# Mutating a nanobody against the nucleoid-associated protein FTT_0810c

The target was FTT_0810c, a bacterial nucleoid-associated protein, and the binder was a 120-residue nanobody.

Target sequence: MNFDMSKLMQQAQKMQEQMKKAQQERENMEVIGESGAGLVTVTMTGKYDVKSVSIDNSLMSEDKEILEDLIAAAVNSAVKKVEENSTASSDIYKMAKDAGIDLPSGINFPFK

Starting nanobody: QWQLVESGGGLVQAGGSLRLSCTASGFAVRDNNIAWYRQTAGNEREWVAFILSSGATRYAKSVKGRFTISRDNAKNTVYLQMNSLKPEDTAVYYCATIETIPGGGGKKHWGQGTPVTVSS

Predicted starting complex, target first:
Amino acid sequence: MNFDMSKLMQQAQKMQEQMKKAQQERENMEVIGESGAGLVTVTMTGKYDVKSVSIDNSLMSEDKEILEDLIAAAVNSAVKKVEENSTASSDIYKMAKDAGIDLPSGINFPFK
Amino acid sequence: QWQLVESGGGLVQAGGSLRLSCTASGFAVRDNNIAWYRQTAGNEREWVAFILSSGATRYAKSVKGRFTISRDNAKNTVYLQMNSLKPEDTAVYYCATIETIPGGGGKKHWGQGTPVTVSS
């Protein structure tokens, strides 16, 4: 019946909008990578865009290899946190539950 | 909850040695970046040495060649071996780490500090 098809399409559209909102929130979410117990920090978005780098002033008088190592470690720390957030499927399961769709447990949706 | 406890400080003559310990609880030292800082009265804490989770170590110029940072993962402890001590090394020594929080941000954890006095 047209009523049943229209309701199914409305639920599909609602879920699609909720998935789009969740993806945008993940892409805009910021993480902080760090190294040297905070000597270098990197702010990175879920799209891997680096928003800022903060370097402790004490490093400005040290050998450049120390700064290079700490920057690399901080960037890698941030990348790992972005990957951990993108493999967490809790937002997708919440959207599916709100839309009345039951997803199998343990399945991660690929987003990229 | 994450805690760090320093020990091993004391009074030592110039040219002497001390070994500081930083024992962690609530997290594994092998998985985290740990740093030693020191502070003299009226000054900000200054970085001394770090050990990254990878095992890489680096030292401030003022201590390079005299201090060695190491860790014992089985004891969940980071060490600072301080050799050829100078009166300028007199300070309270702190270990520190950052707890990473899901969704961004970080919380810096400090130990209580262990005082070191180097007499001339």
């Amino acid at each position: 019946m047209n009523f049943d098809m229209s309701k199914l399409m409305q639920q599909a559209q609602k879920m699609q909008e909720q998935m789009k909102k969740a993806q945008q929130e993940r892409e805009n979410m910021e993480v902080i990578g760090e190294s040297g117990a905070g000597l270098v920090t990197v702010t990175m978005t879920g799209k891997y865009d680096v928003k800022s780098v903060s370097i402790d002033n004490s490093l400005m008088s040290e050998d450049k290899e120390i700064l290079e190592d700490l920057i690399a470690a901080a960037v890698n720390s941030a990348v790992k946190k972005v990957e951990e957030n993108s493999t967490a499927s809790s937002d997708i399961y919440k959207m599916a539950k709100d839309a009345g769709i039951d997803l199998p447990s343990g399945i991660n949706f690929p987003f990229k | 909850q994450w805690q760090l406890v320093e020990s091993g400080g004391g009074l030592v003559q110039a040219g002497g040695s001390l070994r500081l310990s930083c024992t962690a609880s609530g997290f594994a030292v092998r998985d985290n970046n740990i740093a030693w800082y020191r502070q003299t009265a009226g000054n900000e804490r200054e970085w001394v040495a770090f050990i990254l989770s990878s095992g890489a170590t680096r030292y401030a110029k003022s201590v390079k060649g005299r201090f060695t940072i190491s860790r014992d993962n089985a004891k969940n402890t980071v060490y600072l071996q301080m050799n050829s001590l100078k009166p300028e090394d007199t300070a309270v020594y702190y270990c520190a780490t950052i707890e990473t929080i899901p969704g961004g941000g970080g919380k810096k954890h400090w130990g209580q500090g262990t005082p070191v006095t180097v007499s001339s």

The target site included strand residues I32, E34, S35, L39 and T41, a small loop from G36 to G38, and helical residues such as I66, D69, L70 and K81. Numbering is sequential along each chain and follows no antibody scheme.

All structures and binding outcomes here were computed, not measured. Each trial mutated the baseline, meaning the best design up to that point.

## Trial 1: F50I/K108S

With F50I in CDR2 and K108S in CDR3, the binder was predicted to grip the target worse. Neither it nor the start could be placed reliably on the target, so contacts offered no explanation, and the two mutations' effects could not be separated.

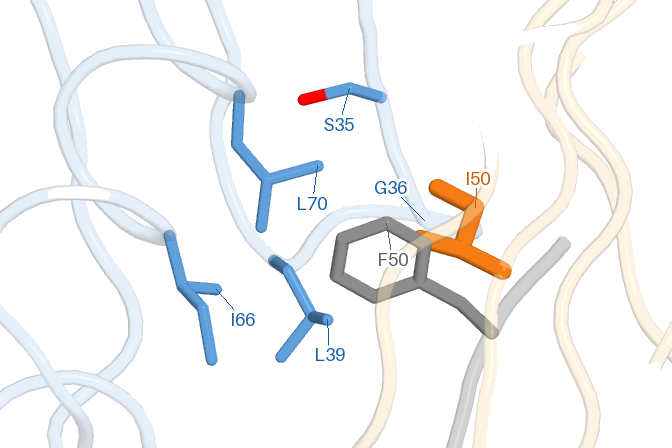
F50I is shown with target G36, L39, I66 and L70, with the old side chain gray, the new one orange and target residues blue. The close-ups each come from a single predicted structure, whose polar contacts are dashed; only those that persist from model to model count as bonds in the text.

## Trial 2: A35L

Carrying A35L in CDR1, the binder was expected to bind less readily. Leucine's extra bulk may have been unwelcome, but there was no dependable structure to show it.

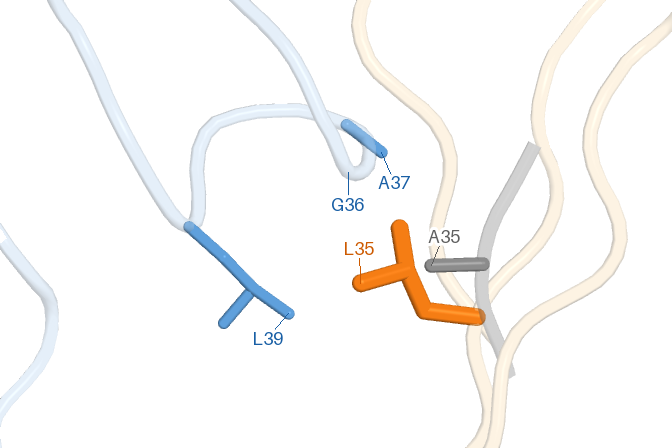
A35L is shown with target G36, A37 and L39.

## Trial 3: A35T

The mutation modeled here was A35T, and it appeared to leave binding unaffected. Threonine is smaller than leucine and perhaps fitted more easily, although the pose remained uncertain. Alanine was retained.

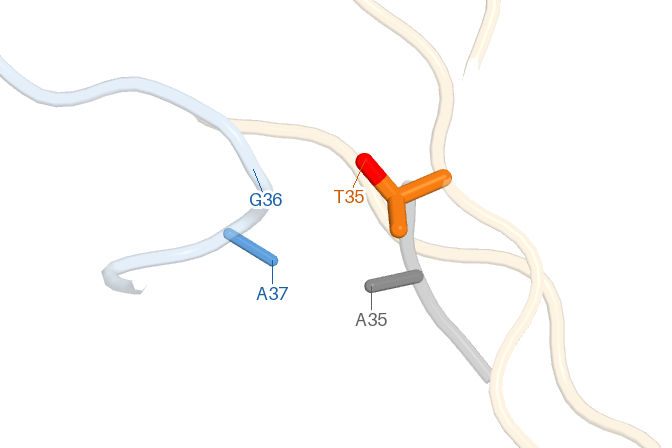
A35T appears beside target G36 and A37.

## Trial 4: N33H

For predicted binding, N33H in CDR1 was detrimental. A small amide became a larger ring, but no trustworthy contacts were available to explain the result. The start remained the baseline.

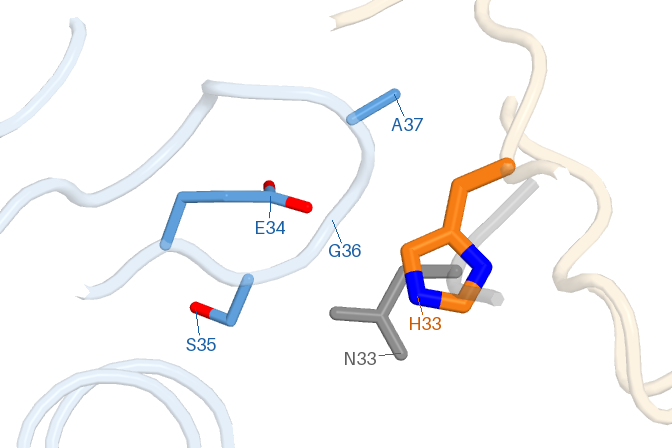
N33H is drawn with target E34, S35, G36 and A37.

## Trial 5: I98M

The binder was modified through I98M in CDR3, and its predicted affinity rose sharply. The complex now had a well-defined pose, with binder M98 lying against target E34, A37, G38 and T41. Methionine is unbranched and flexible, so it plausibly followed this loop and its flanking strands better than isoleucine could. This variant became the baseline.

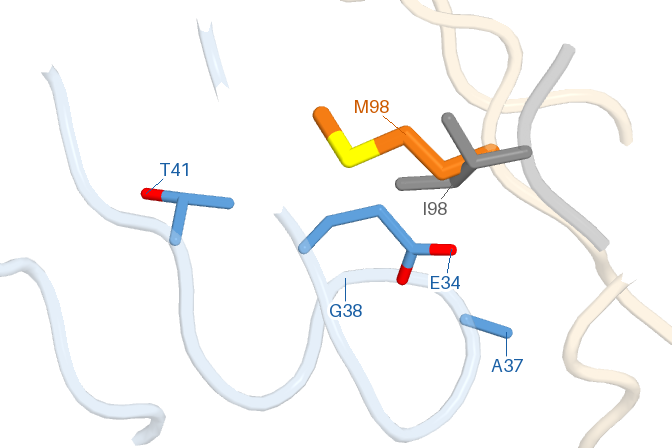
I98M is shown with target E34, A37, G38 and T41.

## Trial 6: A35L

With A35L, now on the I98M baseline, the binder was predicted to grip far worse. Binder A35 had only grazed target G36 and A37, and with leucine the pose became unreliable. A light contact need not mean spare room: alanine probably let the target loop approach closely.

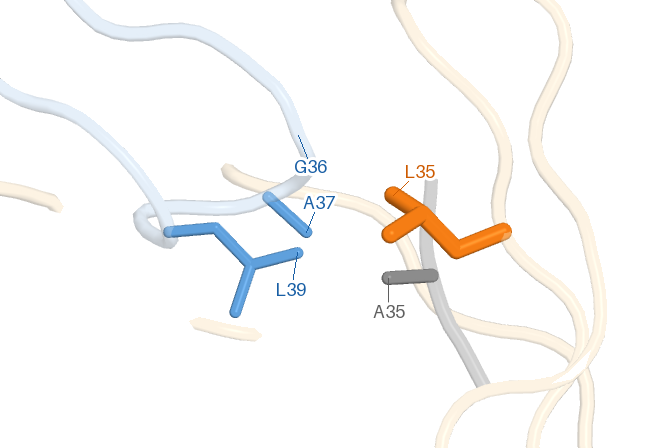
A35L appears alongside target G36, A37 and L39.

## Trial 7: F50L

Carrying F50L, the binder was expected to bind much as before. Binder F50 had rested against target G36 and the hydrophobic L39, I66 and L70, whereas leucine kept only G36. Elsewhere, the backbone of binder W47 gained a hydrogen bond to target S58, which may have offset the loss. The baseline kept phenylalanine.

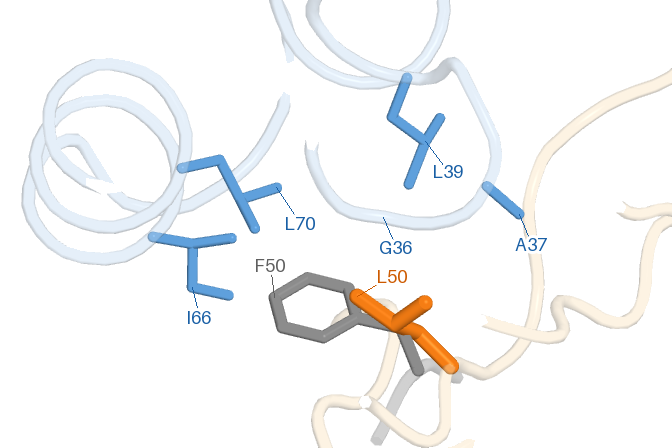
F50L is drawn with target G36, L39, I66 and L70.

## Trial 8: G105A

Modeled next was G105A in CDR3, which appeared to make little difference to binding. Glycine and alanine both merely brushed target I32, suggesting that the added methyl group had little to do. Binder N33 lost its packing against target G36 at no evident cost. The mutation was not kept.

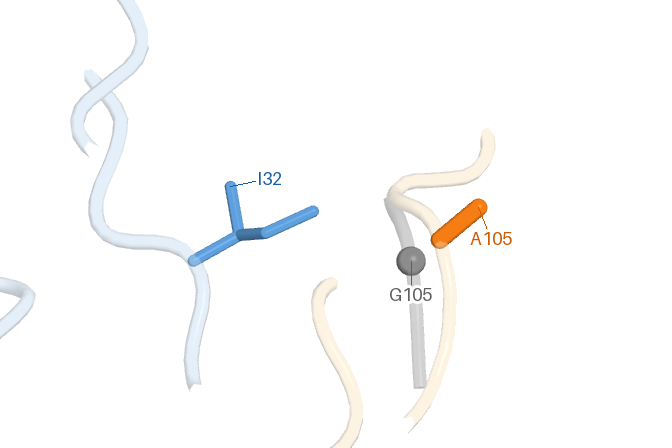
G105A is shown beside target I32.

## Trial 9: F50W

For computed binding, F50W was detrimental. Tryptophan kept the contacts with target G36 and L70 but gave up L39 and I66. Binder Y37 picked up target L39, yet binder N33 and R58 lost their packing against target G36 and I66, respectively, and binder K61 lost its hydrogen bond to the target's S61 backbone. The larger ring may have nudged the surfaces out of register.

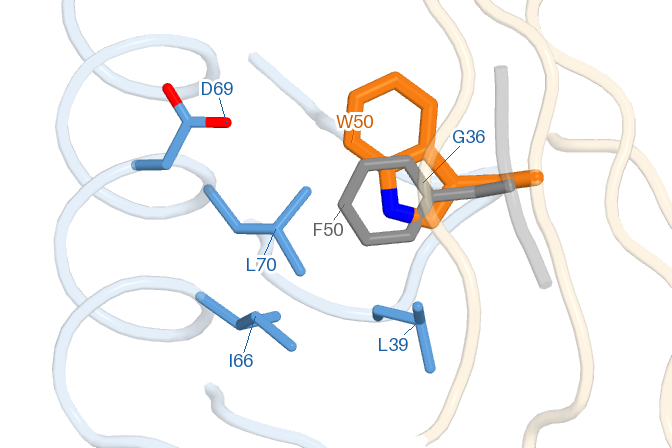
F50W appears with target G36, L39, I66, D69 and L70.

## Trial 10: A35H

The binder was altered through A35H, and its predicted affinity fell steeply. Alanine's light touch on target G36 and A37 gave way to a complex with no dependable pose. Histidine and leucine differ chemically but are both bulky, which pointed to a size limit here.

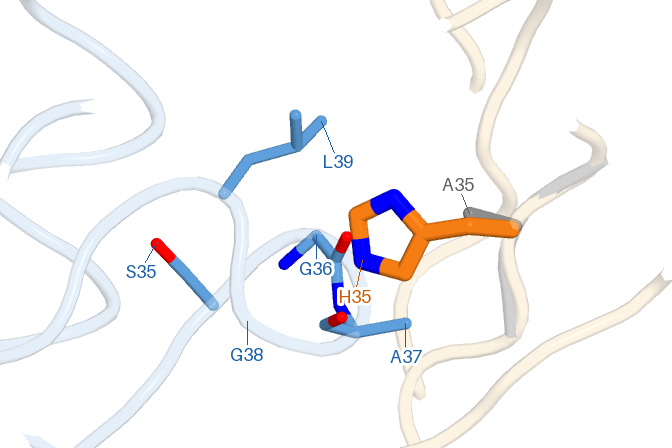
A35H, laid onto the earlier design's pose, is shown with target S35 through L39.

## Trial 11: R58K/G106L

With R58K in CDR2 and G106L in CDR3, the binder was predicted to grip better. Binder G106 had scarcely reached target I32, whereas leucine packed against I32, E34 and T41, plausibly burying more strand surface. Binder R58 had contacted target I66 and formed a salt bridge with D69, but lysine only grazed D69.

Elsewhere, binder Y37 met target L39, while binder E44 and the W47 backbone gained hydrogen bonds to target N57 and S58, respectively. Binder N33 lost its packing against target G36, as did binder W47 and F50 against target I66. The contacts suggested leucine as the source of the gain, but neither mutation was tested alone. Both joined I98M in the baseline.

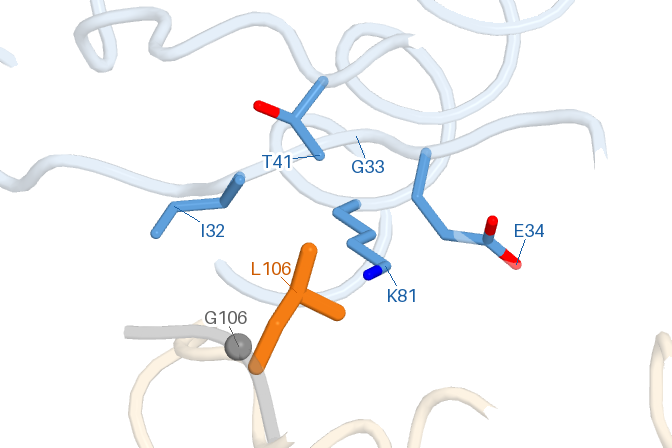
G106L is drawn with target I32, E34, T41 and K81.

## Trial 12: N33I

Carrying N33I, the binder was expected to bind far less readily. Binder N33 had hydrogen-bonded to target E34 and rested against A37, while the mutant could not be placed with confidence. Isoleucine's branched, nonpolar side chain cannot form hydrogen bonds, which probably made it a poor partner for this spot.

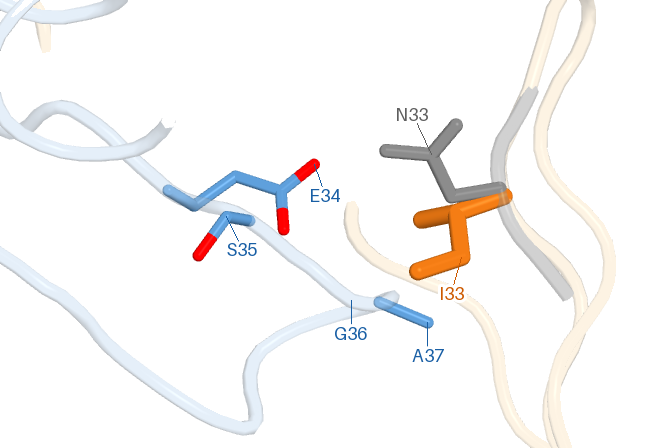
N33I, laid onto the earlier design's pose, is shown with target E34 through A37.

## Trial 13: L52F/L106Q

The pair modeled here was L52F in CDR2 and L106Q in CDR3, and it appeared to impair binding severely. Binder L52 had lightly touched target G36, and binder L106 had covered target I32, E34 and T41. No reliable pose remained afterward. Polar glutamine may have spoiled the strand packing, but the bulkier phenylalanine could also have been responsible.

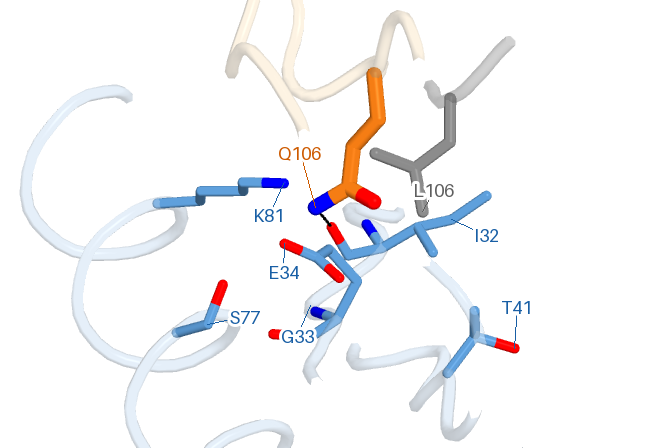
L106Q appears with target I32, E34, T41 and K81.

## Trial 14: N33D

For predicted binding, N33D was beneficial. Asparagine's hydrogen bond to target E34 and contact with A37 were replaced by packing against S35 and G36 and a hydrogen bond to the G36 backbone. Binder W47, F50 and K58 all gained packing against target I66, while the contacts that binder Y37, E44 and the W47 backbone had acquired in trial 11 disappeared.

Binder D33 sat close to target E34, a like charge that would ordinarily count against it. A carboxylate is a good acceptor for a backbone NH, however, and the fit against the loop and helix apparently outweighed the repulsion. N33D joined the baseline.

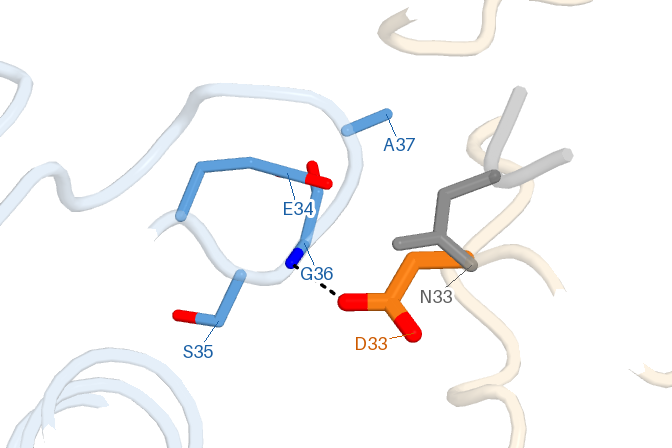
N33D is shown with target E34, S35, G36 and A37.

## Trial 15: L52F/Y59L

The binder was modified through L52F/Y59L in CDR2, and its predicted affinity fell. Binder L52 had skimmed target G36, L70 and A73, whereas phenylalanine pressed against D69, L70 and A73. Binder position 59 stayed in faint contact with target E62 and I66, and binder D33 lost its packing against target S35. The ring may have gained helix contact at the expense of the fit around D33, though Y59L could not be excluded as the cause.

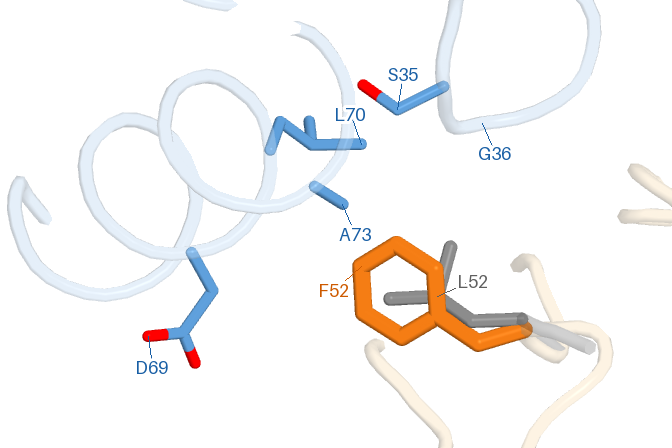
L52F is drawn with target S35, G36, D69, L70 and A73.

## Trial 16: L52Q

With L52Q, the binder was predicted to grip worse. Glutamine still brushed target L70 and A73 but no longer G36. Binder D33 shifted its packing from target S35 to A37, and binder Y37 and K61 gained contacts with target L39 and D63, respectively. Binder F50 and K58 both lost their packing against target I66. A polar amide probably suited this nonpolar part of the helix less well than leucine.

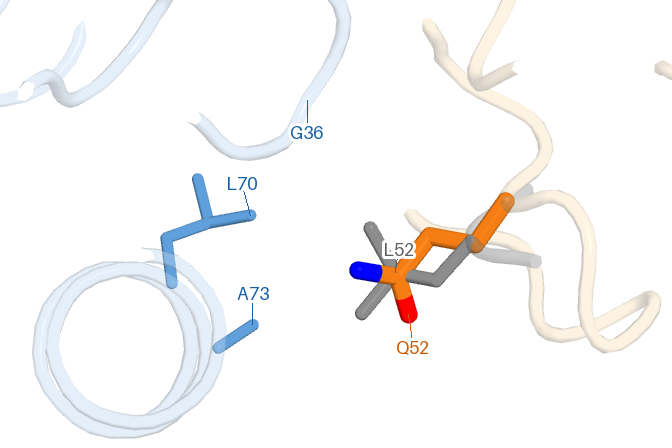
L52Q appears beside target G36, L70 and A73.

## The final design

The best design was N33D/R58K/I98M/G106L, from trial 14. It was predicted to bind far better than the start, and its interface was modeled with confidence.

Final nanobody: QWQLVESGGGLVQAGGSLRLSCTASGFAVRDNDIAWYRQTAGNEREWVAFILSSGATKYAKSVKGRFTISRDNAKNTVYLQMNSLKPEDTAVYYCATMETIPGGGLKKHWGQGTPVTVSS

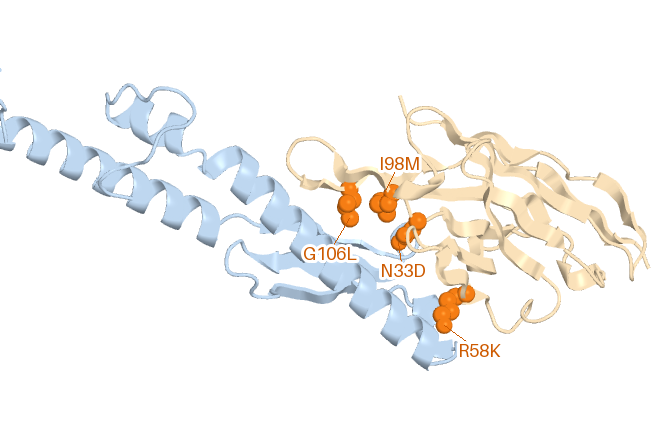
The whole final complex is shown with the target pale blue, the binder pale orange and the side chains that differ from the start as orange spheres.

## What this target wants from a binder

Over the target's strands and small loop, the predictions favored nonpolar CDR3 side chains. Flexible M98, against target E34 and A37, had the clearest support. Binder L106 covered target I32 and E34, although its benefit was seen only together with R58K. Binder T100 and K108 added hydrogen bonds to target K81 and the A37 backbone, respectively. In CDR1, the predictions favored a compact hydrogen-bond acceptor at position 33, preferably aspartate, and a small residue at 35.

On the helical side, binder W47 and F50 covered target L39 and I66, with F50 also reaching L70. Leucine was tolerated at binder position 50 and favored at 52. Binder K58 and K61 supplied positive charges for salt bridges with target D69 and D63, respectively.

The predictions argued against leucine or histidine at binder position 35, histidine or isoleucine at 33, tryptophan at 50 and glutamine at 52. F50I/K108S, L52F/L106Q and L52F/Y59L were also disfavored, though tested only as pairs. Overall, they favored a binder that stayed compact where CDR1 met the target's G36 loop and placed hydrophobic side chains on either side of it.